The starting design was a 94-residue minibinder that laid its third and fourth helices against a calmodulin-like protein from Hydroidolina, with its first helix reaching a neighboring loop.

Target sequence: MADEIEKLFHEVDSSGDGKISLKELGVMFKRLGIKVKVDDVKKMIYEFDSDGNRQLNLAEFRELISSVISFDKSYNEAYEVFKTFDKDGSNTLSVDEIREACNLLPNKLSEEEVNEFVRKLDADGNGIIDFNEFAKAYASGV

Starting binder sequence: SREEELLEEIKEAFKNTEDKEEVKEIVKEMVEVIKKLKEEGIPKGERRRLILKLGELLFKIFKRAKKAYKKGELSEKEFKIVLLIRVIISIWVQ

Here is the predicted structure of the unmutated complex.
């Protein structure tokens, strides 16, 4: 398992200098069929690129790949979770549906905790959470 | 903490399932990760590693919840509670 990431690193490192550029990384994701947005990849590189040169060494690459795989898995999970709570099949979740779901918890959240949770899910504040907003919030912790 | 309280509810949901002991161990690991995430001054790289580990553990819970629900070992309510806690934990640790 760990050896596969290192083999991939060396395949992607076309220059052979022990560093991987943003371009090389983008080509790799397309080859692997990993569905991530370009902007999300850029943010991940920025976060993992400790010296600011927009290139990743093996250790940074290993952390990034783990993040991307976790993100991809979380995005696929998110659809199943979303459909479980989307009781009218509208492909949206209302703030009211989220609050109703929170009432299922035996150990209830406070009103303030529910409001904070809803605010983070409802990124544009319109009271309706579409799947993309939900999936982004769901996956961004990984 | 609130995260730890919610995680204990996951264990309760699984108490009558085949995977009870496995879920118990996964929750124990998640509690340890959350405790480390709450420590002051953790390096940015270490925080990132801990969040990734937590995500892996939450994914294991998700897979086991689906299995248990399909087998009828979790009620619909219990299944929704586990899924909801998964969402809440993901958002709170960010």
């Amino acid at each position: 398992m760990a050896d596969e990431i290192e083999k991939l690193f060396h395949e992607v490192d076309s220059s052979g200098d022990g560093k991987i550029s943003l371009k090389e990384l983008g080509v790799m994701f397309k080859r692997l069929g990993i569905k991530v947005k370009v902007d999300d990849v850029k943010k991940m590189i920025y976060e993992f690129d400790s010296d600011g040169n927009r290139q990743l060494n093996l250790a940074e690459f290993r952390e990034l790949i783990s993040s991307v795989i976790s993100f991809d898995k979380s995005y696929n999970e998110a659809y199943e979770v979303f459909k479980t709570f989307d009781k009218d099949g509208s492909n949206t979740l209302s703030v009211d549906e989220i609050r109703e779901a929170c009432n299922l918890l035996p150990n209830k959240l406070s009103e303030e905790e529910v409001n904070e949770f809803v605010r983070k899910l409802d990124a544009d504040g319109n009271g309706i959470i579409d799947f993309n907003e939900f999936a982004k919030a769901y996956a961004s912790g990984v | 903490s609130r995260e730890e309280e919610l995680l204990e509810e996951i264990k309760e949901a699984f108490k009558n399932t085949e995977d009870k002991e496995e879920v118990k161990e996964i929750v124990k690991e998640m509690v340890e990760v959350i405790k480390k995430l709450k420590e002051e001054g953790i390096p940015k790289g270490e925080r990132r590693r801990l969040i990734l580990k937590l995500g892996e553990l939450l994914f294991k819970i998700f897979k086991r919840a689906k299995k248990a629900y399909k087998k009828g070992e979790l009620s619909e309510k219990e299944f929704k509670i586990v899924l909801l806690i998964r969402v809440i934990i993901s958002i709170w640790v960010q």

On binder helix 4, Leu83, Leu84, Val87, Ile88 and Ile91 covered a hydrophobic target surface that included Phe85, Phe117 and Phe134. Helix 3 set Arg48, Arg49 and Lys66 against target glutamates, with Phe59 and Phe62 lying along a target helix.

All structures and binding effects described here were computed, and confirming them would take experiments. Each variant carried changes to the binder and was compared with the baseline, the best design up to that point.

The first variant combined L52I and G55Y on helix 3. Leu52 had rested against target Ser66 and Ser67, while Gly55 only grazed Val142. The result was a predicted gain, and both changes entered the baseline. Ile52 met target Ser66 and Ser70, and Tyr55 reached Gly141. The ring plausibly filled space that glycine had left empty, though either change could have contributed.

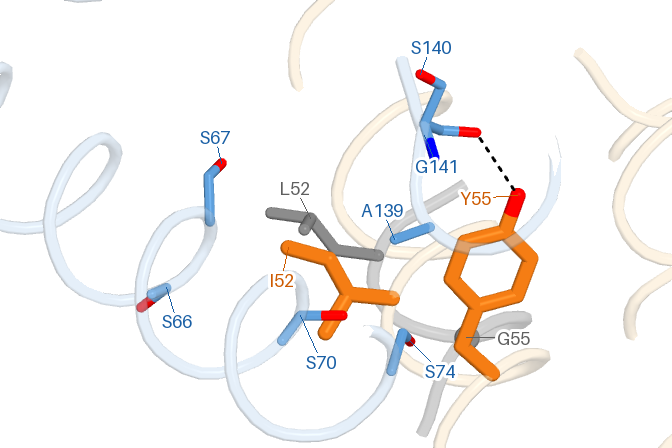
L52I and G55Y near target Ser66, Ser70 and Gly141, with old side chains gray, new ones orange and target residues blue. Each close-up shows one of several predicted models, with close polar atoms joined by dashes; the discussion ignores those that don't recur across predictions.

L84K and I91S altered helix 4. Leu84 had touched target Ala101, Cys102, Leu105 and Phe117, and Ile91 had touched Phe117, Lys120, Leu121 and Ala137. A large predicted loss followed. The binder could no longer be placed reliably, probably because a charge and a small hydroxyl were poor partners for this mostly nonpolar surface.

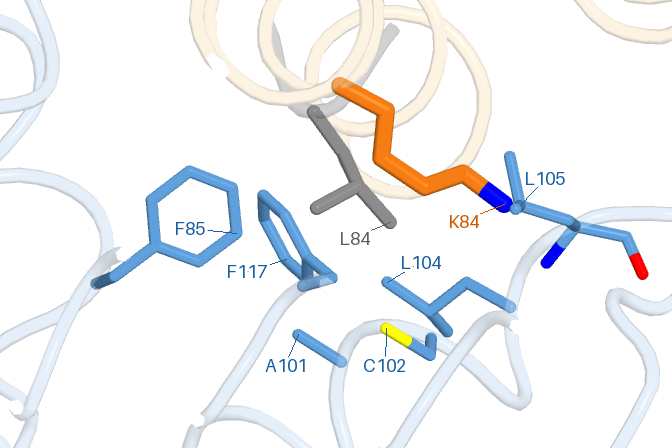
L84K laid onto the earlier pose, near target Ala101, Cys102, Leu105 and Phe117.

R2M came with S90T. On helix 1, Arg2 had formed a salt bridge with target Glu113 and a hydrogen bond to the Lys108 backbone; on helix 4, Ser90 had brushed target Tyr138. The pair was expected to reduce affinity. Met2 lay against target Leu109 and Glu113, and Thr90 against Tyr138. That packing apparently did not offset the lost polar bonds or the shifts elsewhere.

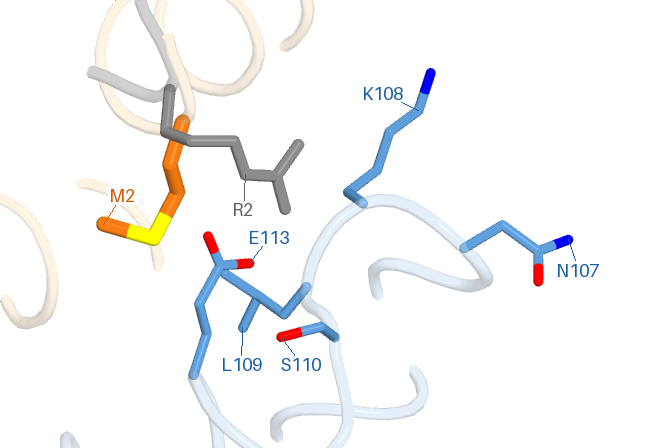
R2M beside target Lys108, Leu109 and Glu113.

E9A and R48Y replaced a helix 1 glutamate touching target Pro106 and a helix 3 arginine that paired with target Glu47 and leaned on Phe48. This gave a predicted loss. Ala9 still touched Pro106, and Tyr48 spread across target Glu47, Phe48, Ser67 and Val142. Both position 48 and binder Lys44 lost their salt bridges to Glu47, suggesting that charge suited this acidic patch better than bulk.

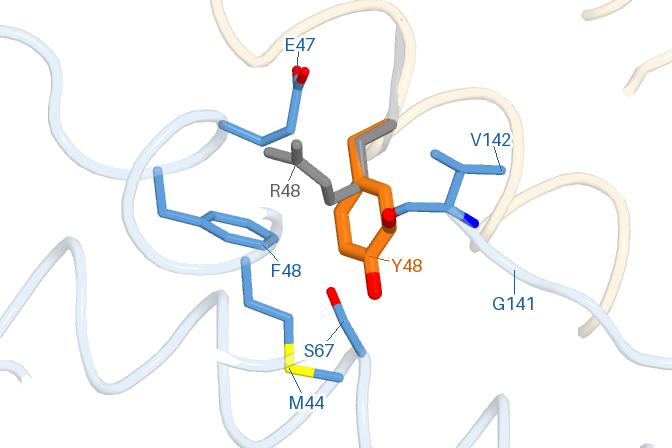
R48Y near target Glu47, Phe48, Ser67 and Val142, with the old binder laid onto the new pose.

L37I and F59K involved a helix 2 leucine with no lasting target contact and a helix 3 ring resting on target Glu77. The outcome was a predicted loss. Ile37 stayed off the interface, and Lys59 only skimmed target Ser74 and Glu77. Despite its complementary charge, the flexible lysine formed no salt bridge, which may have left the ring's packing unreplaced.

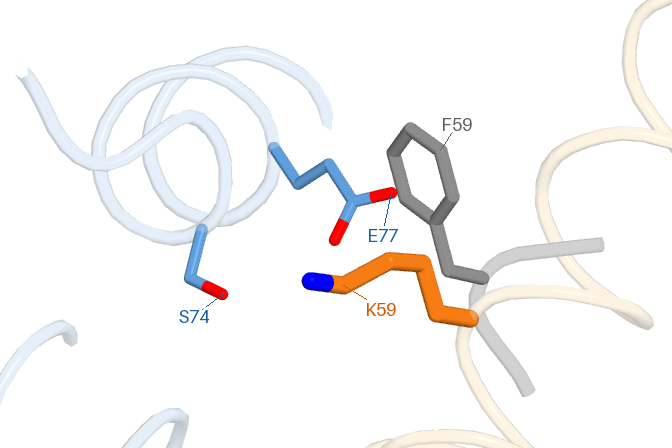
F59K beside target Ser74 and Glu77.

The next variant joined F62K on helix 3 with I88F on helix 4. Phe62 had covered target Glu77, Glu80 and Val81, and Ile88 had met Phe117. Affinity was expected to fall sharply, and no dependable bound arrangement emerged. Removing one ring may have opened a gap, while adding the other may have crowded Phe117.

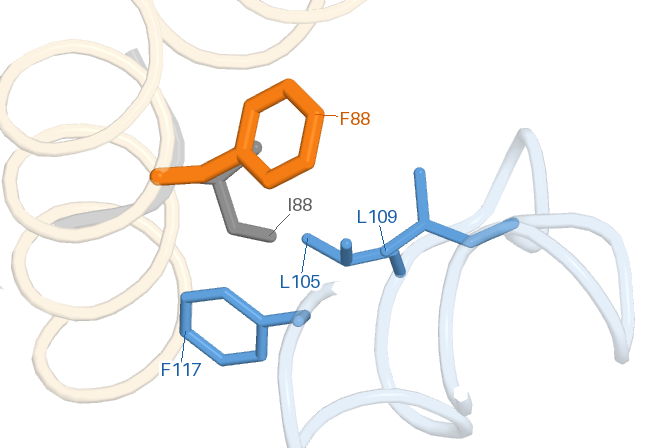
I88F near target Leu105, Leu109 and Phe117.

E5N on helix 1 accompanied K80I on helix 4. Glu5 had hydrogen-bonded to target Asn107, and Lys80 had stretched across target Thr84, Phe85 and Leu104. Together they produced a predicted loss. Asn5 made no persistent contact, and Ile80 kept Phe85 and Leu104 but missed Thr84. Both replacements seemed short of the reach these sites offered.

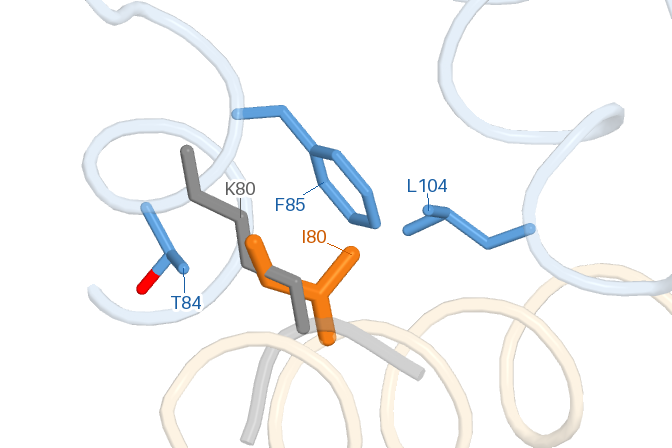
K80I beside target Thr84, Phe85 and Leu104.

I52L restored the original leucine where isoleucine touched target Ser66 and Ser70, and I91A trimmed the side chain among target Phe117, Lys120, Leu121 and Ala137. These changes were expected to reduce affinity. Leu52 touched only target Ser67. Ala91 retained Phe117 and Lys120, adding a backbone hydrogen bond to the latter, but a methyl group may have underfilled the site. The reversal at position 52 could also have mattered.

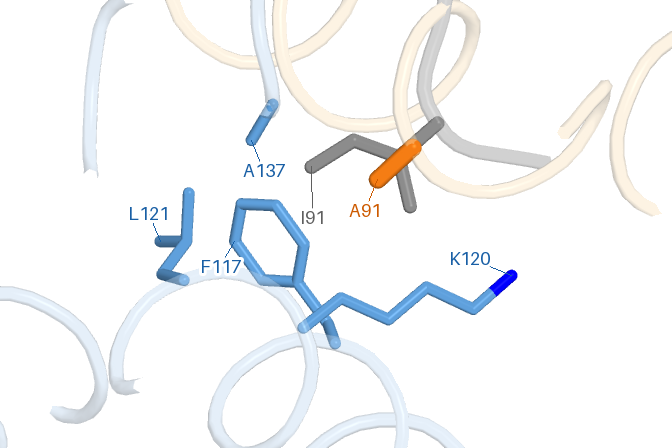
I91A among target Phe117, Lys120, Leu121 and Ala137.

K80V and R86A both fell on helix 4. Lys80 had spanned target Thr84, Phe85 and Leu104, while Arg86 had paired with target Glu77 and rested on Tyr138. The predicted loss was large. Val80 reached only Leu104, and Ala86 had no stable partner. Giving up both packing and a salt bridge was the likely cost.

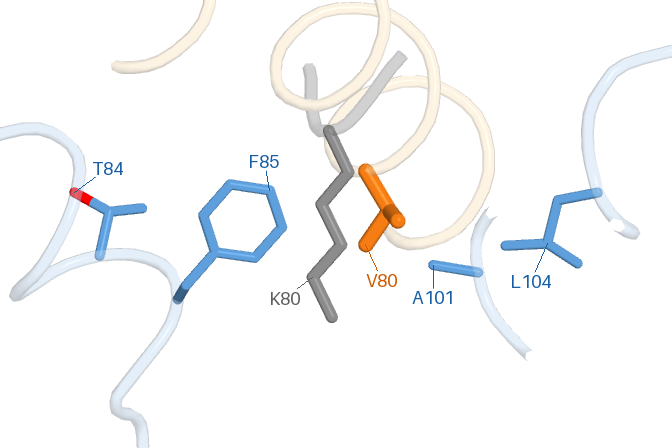
K80V near target Thr84, Phe85 and Leu104.

E5Q and Y55L changed the glutamate bonded to target Asn107 and the tyrosine resting on target Gly141. A predicted loss resulted. Gln5 did not hold the hydrogen bond despite its similar length, hinting that charge mattered as well as reach. Leu55 merely brushed target Ser74, Ala139 and Gly141, perhaps being too short to stand in for the ring.

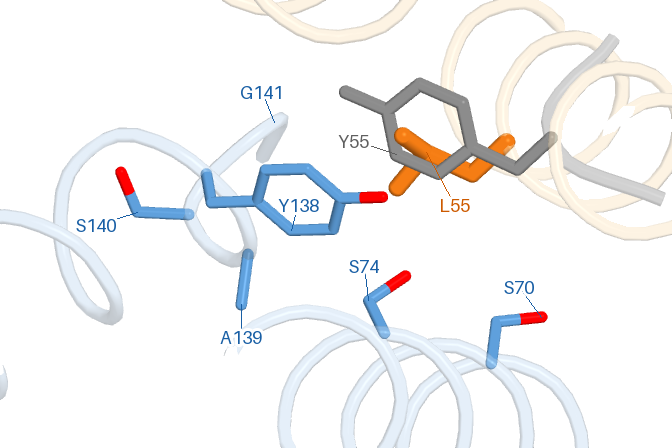
Y55L near target Ser74, Ala139 and Gly141.

R2T and R86N exchanged two arginines, which had formed salt bridges with target Glu113 and Glu77, respectively. Predicted affinity was essentially unchanged, and the baseline was kept. Thr2 hydrogen-bonded to Glu113 and Asn86 to Glu77, while binder Glu9 gained a salt bridge to target Lys108. Neutral polar groups, possibly helped by that new pairing, appeared able to serve the same acids.

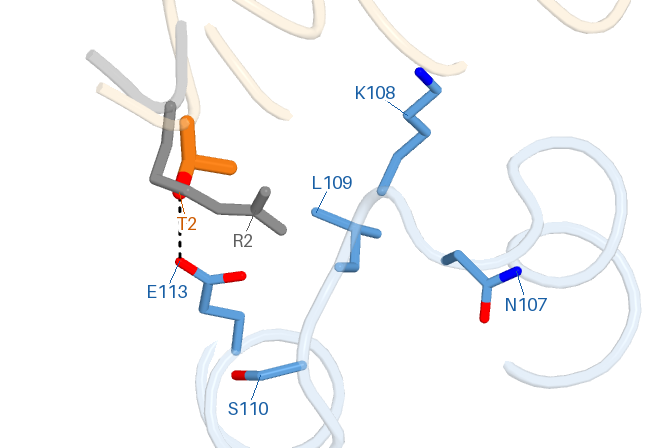
R2T beside target Lys108 and Glu113.

On helix 3, R49A was paired with F59I. Arg49 had formed a salt bridge with target Glu63, and Phe59 had lain on target Glu77. The variant was expected to reduce affinity. Ala49 lost touch with the target, whereas Ile59 contacted Lys73 and Glu77. The missing charge pair seemed the likelier cause, although the changes were not tested apart.

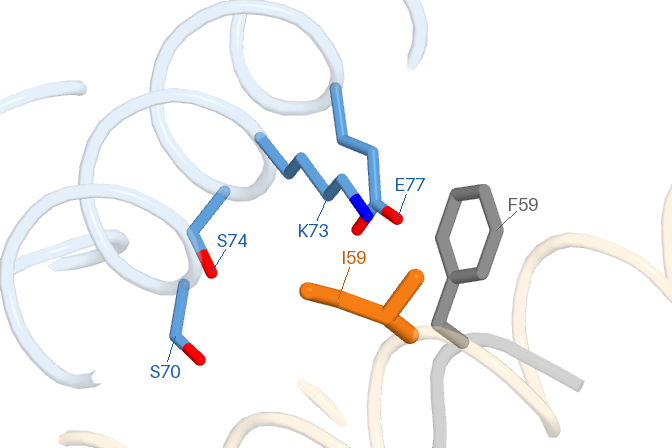
F59I beside target Lys73 and Glu77.

R49D reversed the charge paired with target Glu63, and Q94K changed the binder's terminal residue, which had bonded to the target Ala137 backbone and touched Ser140. The combination brought a predicted loss. Lys94 preserved both interactions, but Asp49 held none. An acid facing Glu63 probably traded attraction for repulsion.

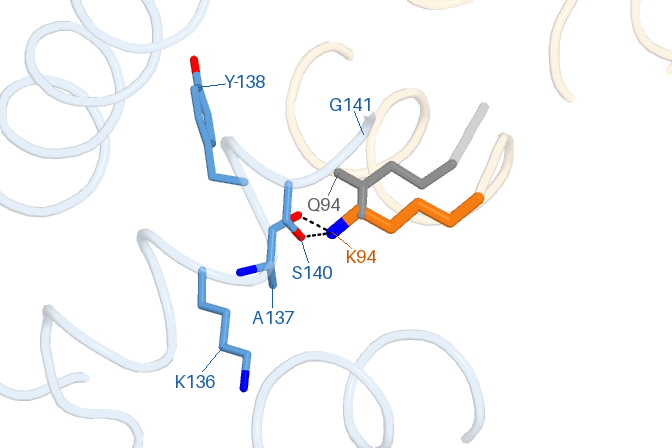
Q94K near target Ala137 and Ser140.

I91V and Q94S shortened two side chains near the binder's end. Ile91 had contacted target Phe117, Lys120, Leu121 and Ala137, and Gln94 had engaged Ala137 and Ser140. The pair was expected to enhance affinity and was carried forward. Val91 kept Phe117 and Lys120, and Ser94 hydrogen-bonded to Ser140. Binder Ser90 now bonded to the Ala137 backbone and touched target Tyr138, so the smaller residues may have let the helix end settle closer while staying hydrophobic at position 91.

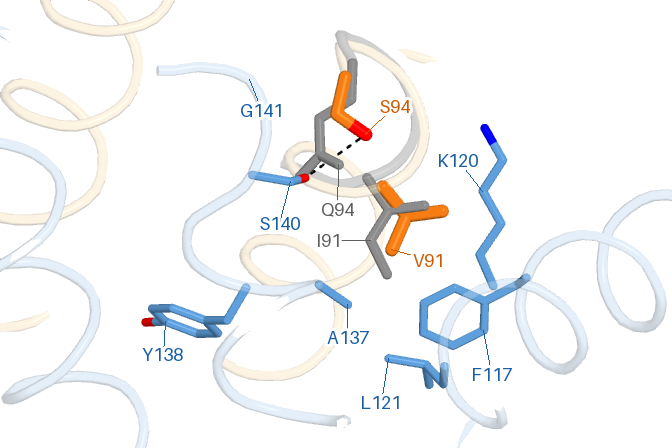
I91V and Q94S near target Phe117, Lys120, Ala137 and Ser140.

I34V on helix 2 came with L84W on helix 4. Ile34 had no regular target contact, while Leu84 sat against target Ala101, Cys102, Leu105 and Phe117. This yielded a predicted gain, and both joined the baseline. Val34 remained off the interface. Trp84 gave up Leu105 but kept the others and reached target Phe85 and Ile98. The indole likely filled the hydrophobic pocket more completely, though an indirect effect of Val34 was not excluded.

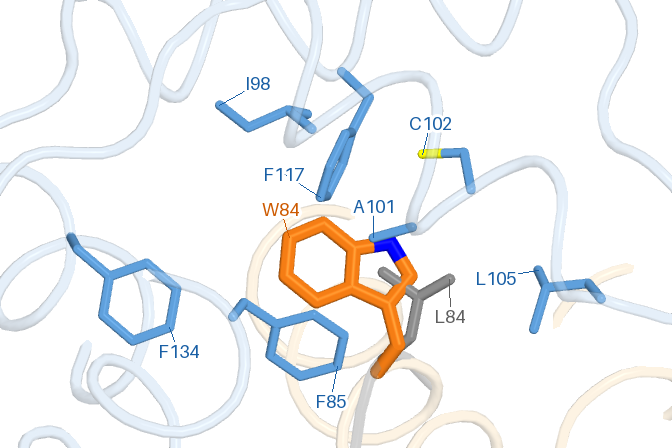
L84W among target Phe85, Ile98, Ala101, Cys102 and Phe117.

I51A and L83N followed. Ile51 on helix 3 had touched target Gly141, and Leu83 on helix 4 had nestled against target Val81, Thr84 and Phe85. They were expected to reduce affinity greatly. The complex was too uncertain to assign contacts, but a polar amide in that nonpolar patch, together with less packing at position 51, was a plausible explanation.

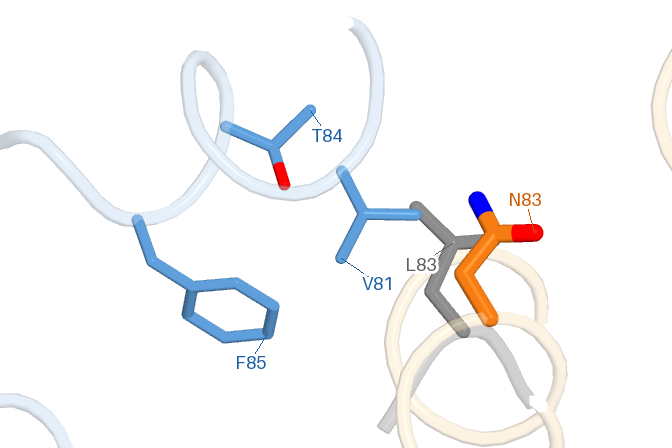
L83N beside target Val81, Thr84 and Phe85.

Y55L and K80I were then combined. In this baseline, Tyr55 bonded to the target Ser140 backbone and lay on Val142, while Lys80 still crossed target Thr84, Phe85 and Leu104. The variant showed a large predicted loss. Leu55 made only glancing contact with the target's tail, and Ile80 kept Phe85 alone. As before, the shorter branched side chains seemed unable to span these sites, and leucine had no hydroxyl for the hydrogen bond.

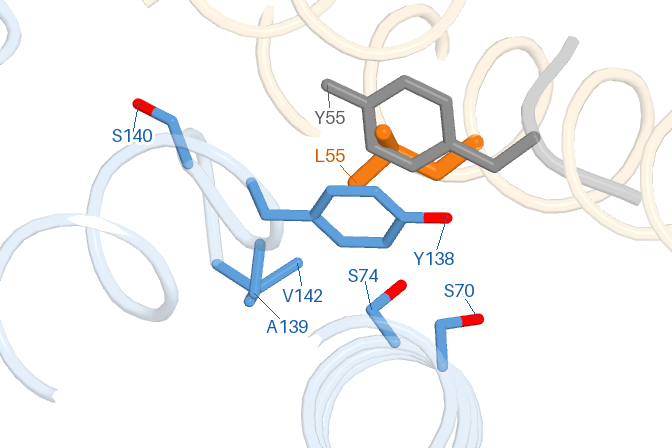
Y55L near target Tyr138, Ala139, Ser140 and Val142.

K80T and V91R changed the lysine lying across target Thr84, Phe85 and Leu104 and the valine touching target Phe117 and Lys120. A steep predicted loss left the baseline in place. No trustworthy placement was found. Arginine was probably too bulky and charged for a nonpolar site beside Lys120, and threonine may have lacked the reach of lysine.

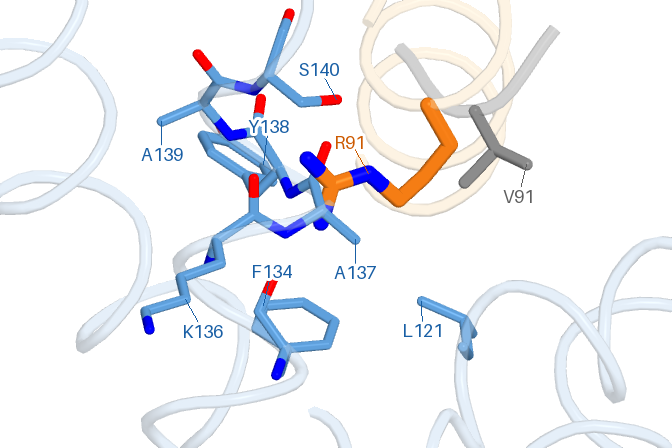
V91R laid onto the earlier pose, near target Leu121, Phe134 and Ala137.

The best design overall carried I34V, L52I, G55Y, L84W, I91V and Q94S. It showed a large predicted gain over the start, with a confidently modelled interface.

Final binder sequence: SREEELLEEIKEAFKNTEDKEEVKEIVKEMVEVVKKLKEEGIPKGERRRLIIKLYELLFKIFKRAKKAYKKGELSEKEFKIVLWIRVIISVWVS

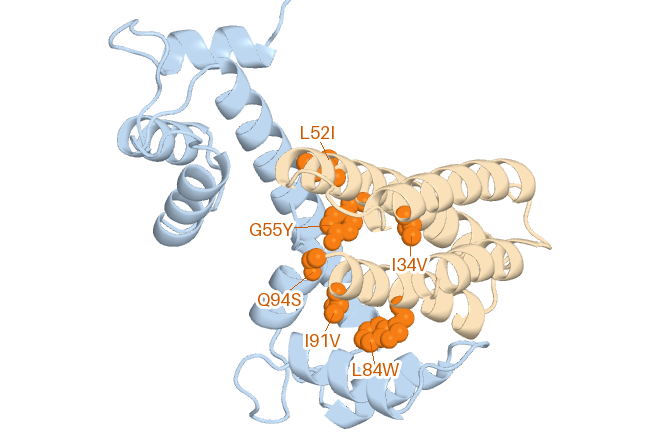
The whole final complex, with the target pale blue, the binder pale orange and side chains that differ from the start as orange spheres.

For this target, the predictions favored a hydrophobic face on binder helix 4: leucine at 83, a large aromatic at 84, and compact aliphatic side chains at 87, 88 and 91. Beside it they favored the long lysine at 80 and small polar residues at 90 and 94. On helix 3 they favored isoleucine at 52, a tyrosine at 55 reaching the target's tail, nonpolar packing at 51, 59 and 62, and arginines at 48 and 49 facing target Glu47 and Glu63. Helix 1 fared best with its glutamates at 5 and 9, while binder positions 2 and 86 together tolerated neutral residues that still hydrogen-bonded to their target glutamates.

Because the changes came in pairs, each single-position preference remained an inference. The predictions weighed against polar or charged groups in the hydrophobic face, shorter side chains at 55 and 80, and the removal of positive charge opposite target Glu47 and Glu63.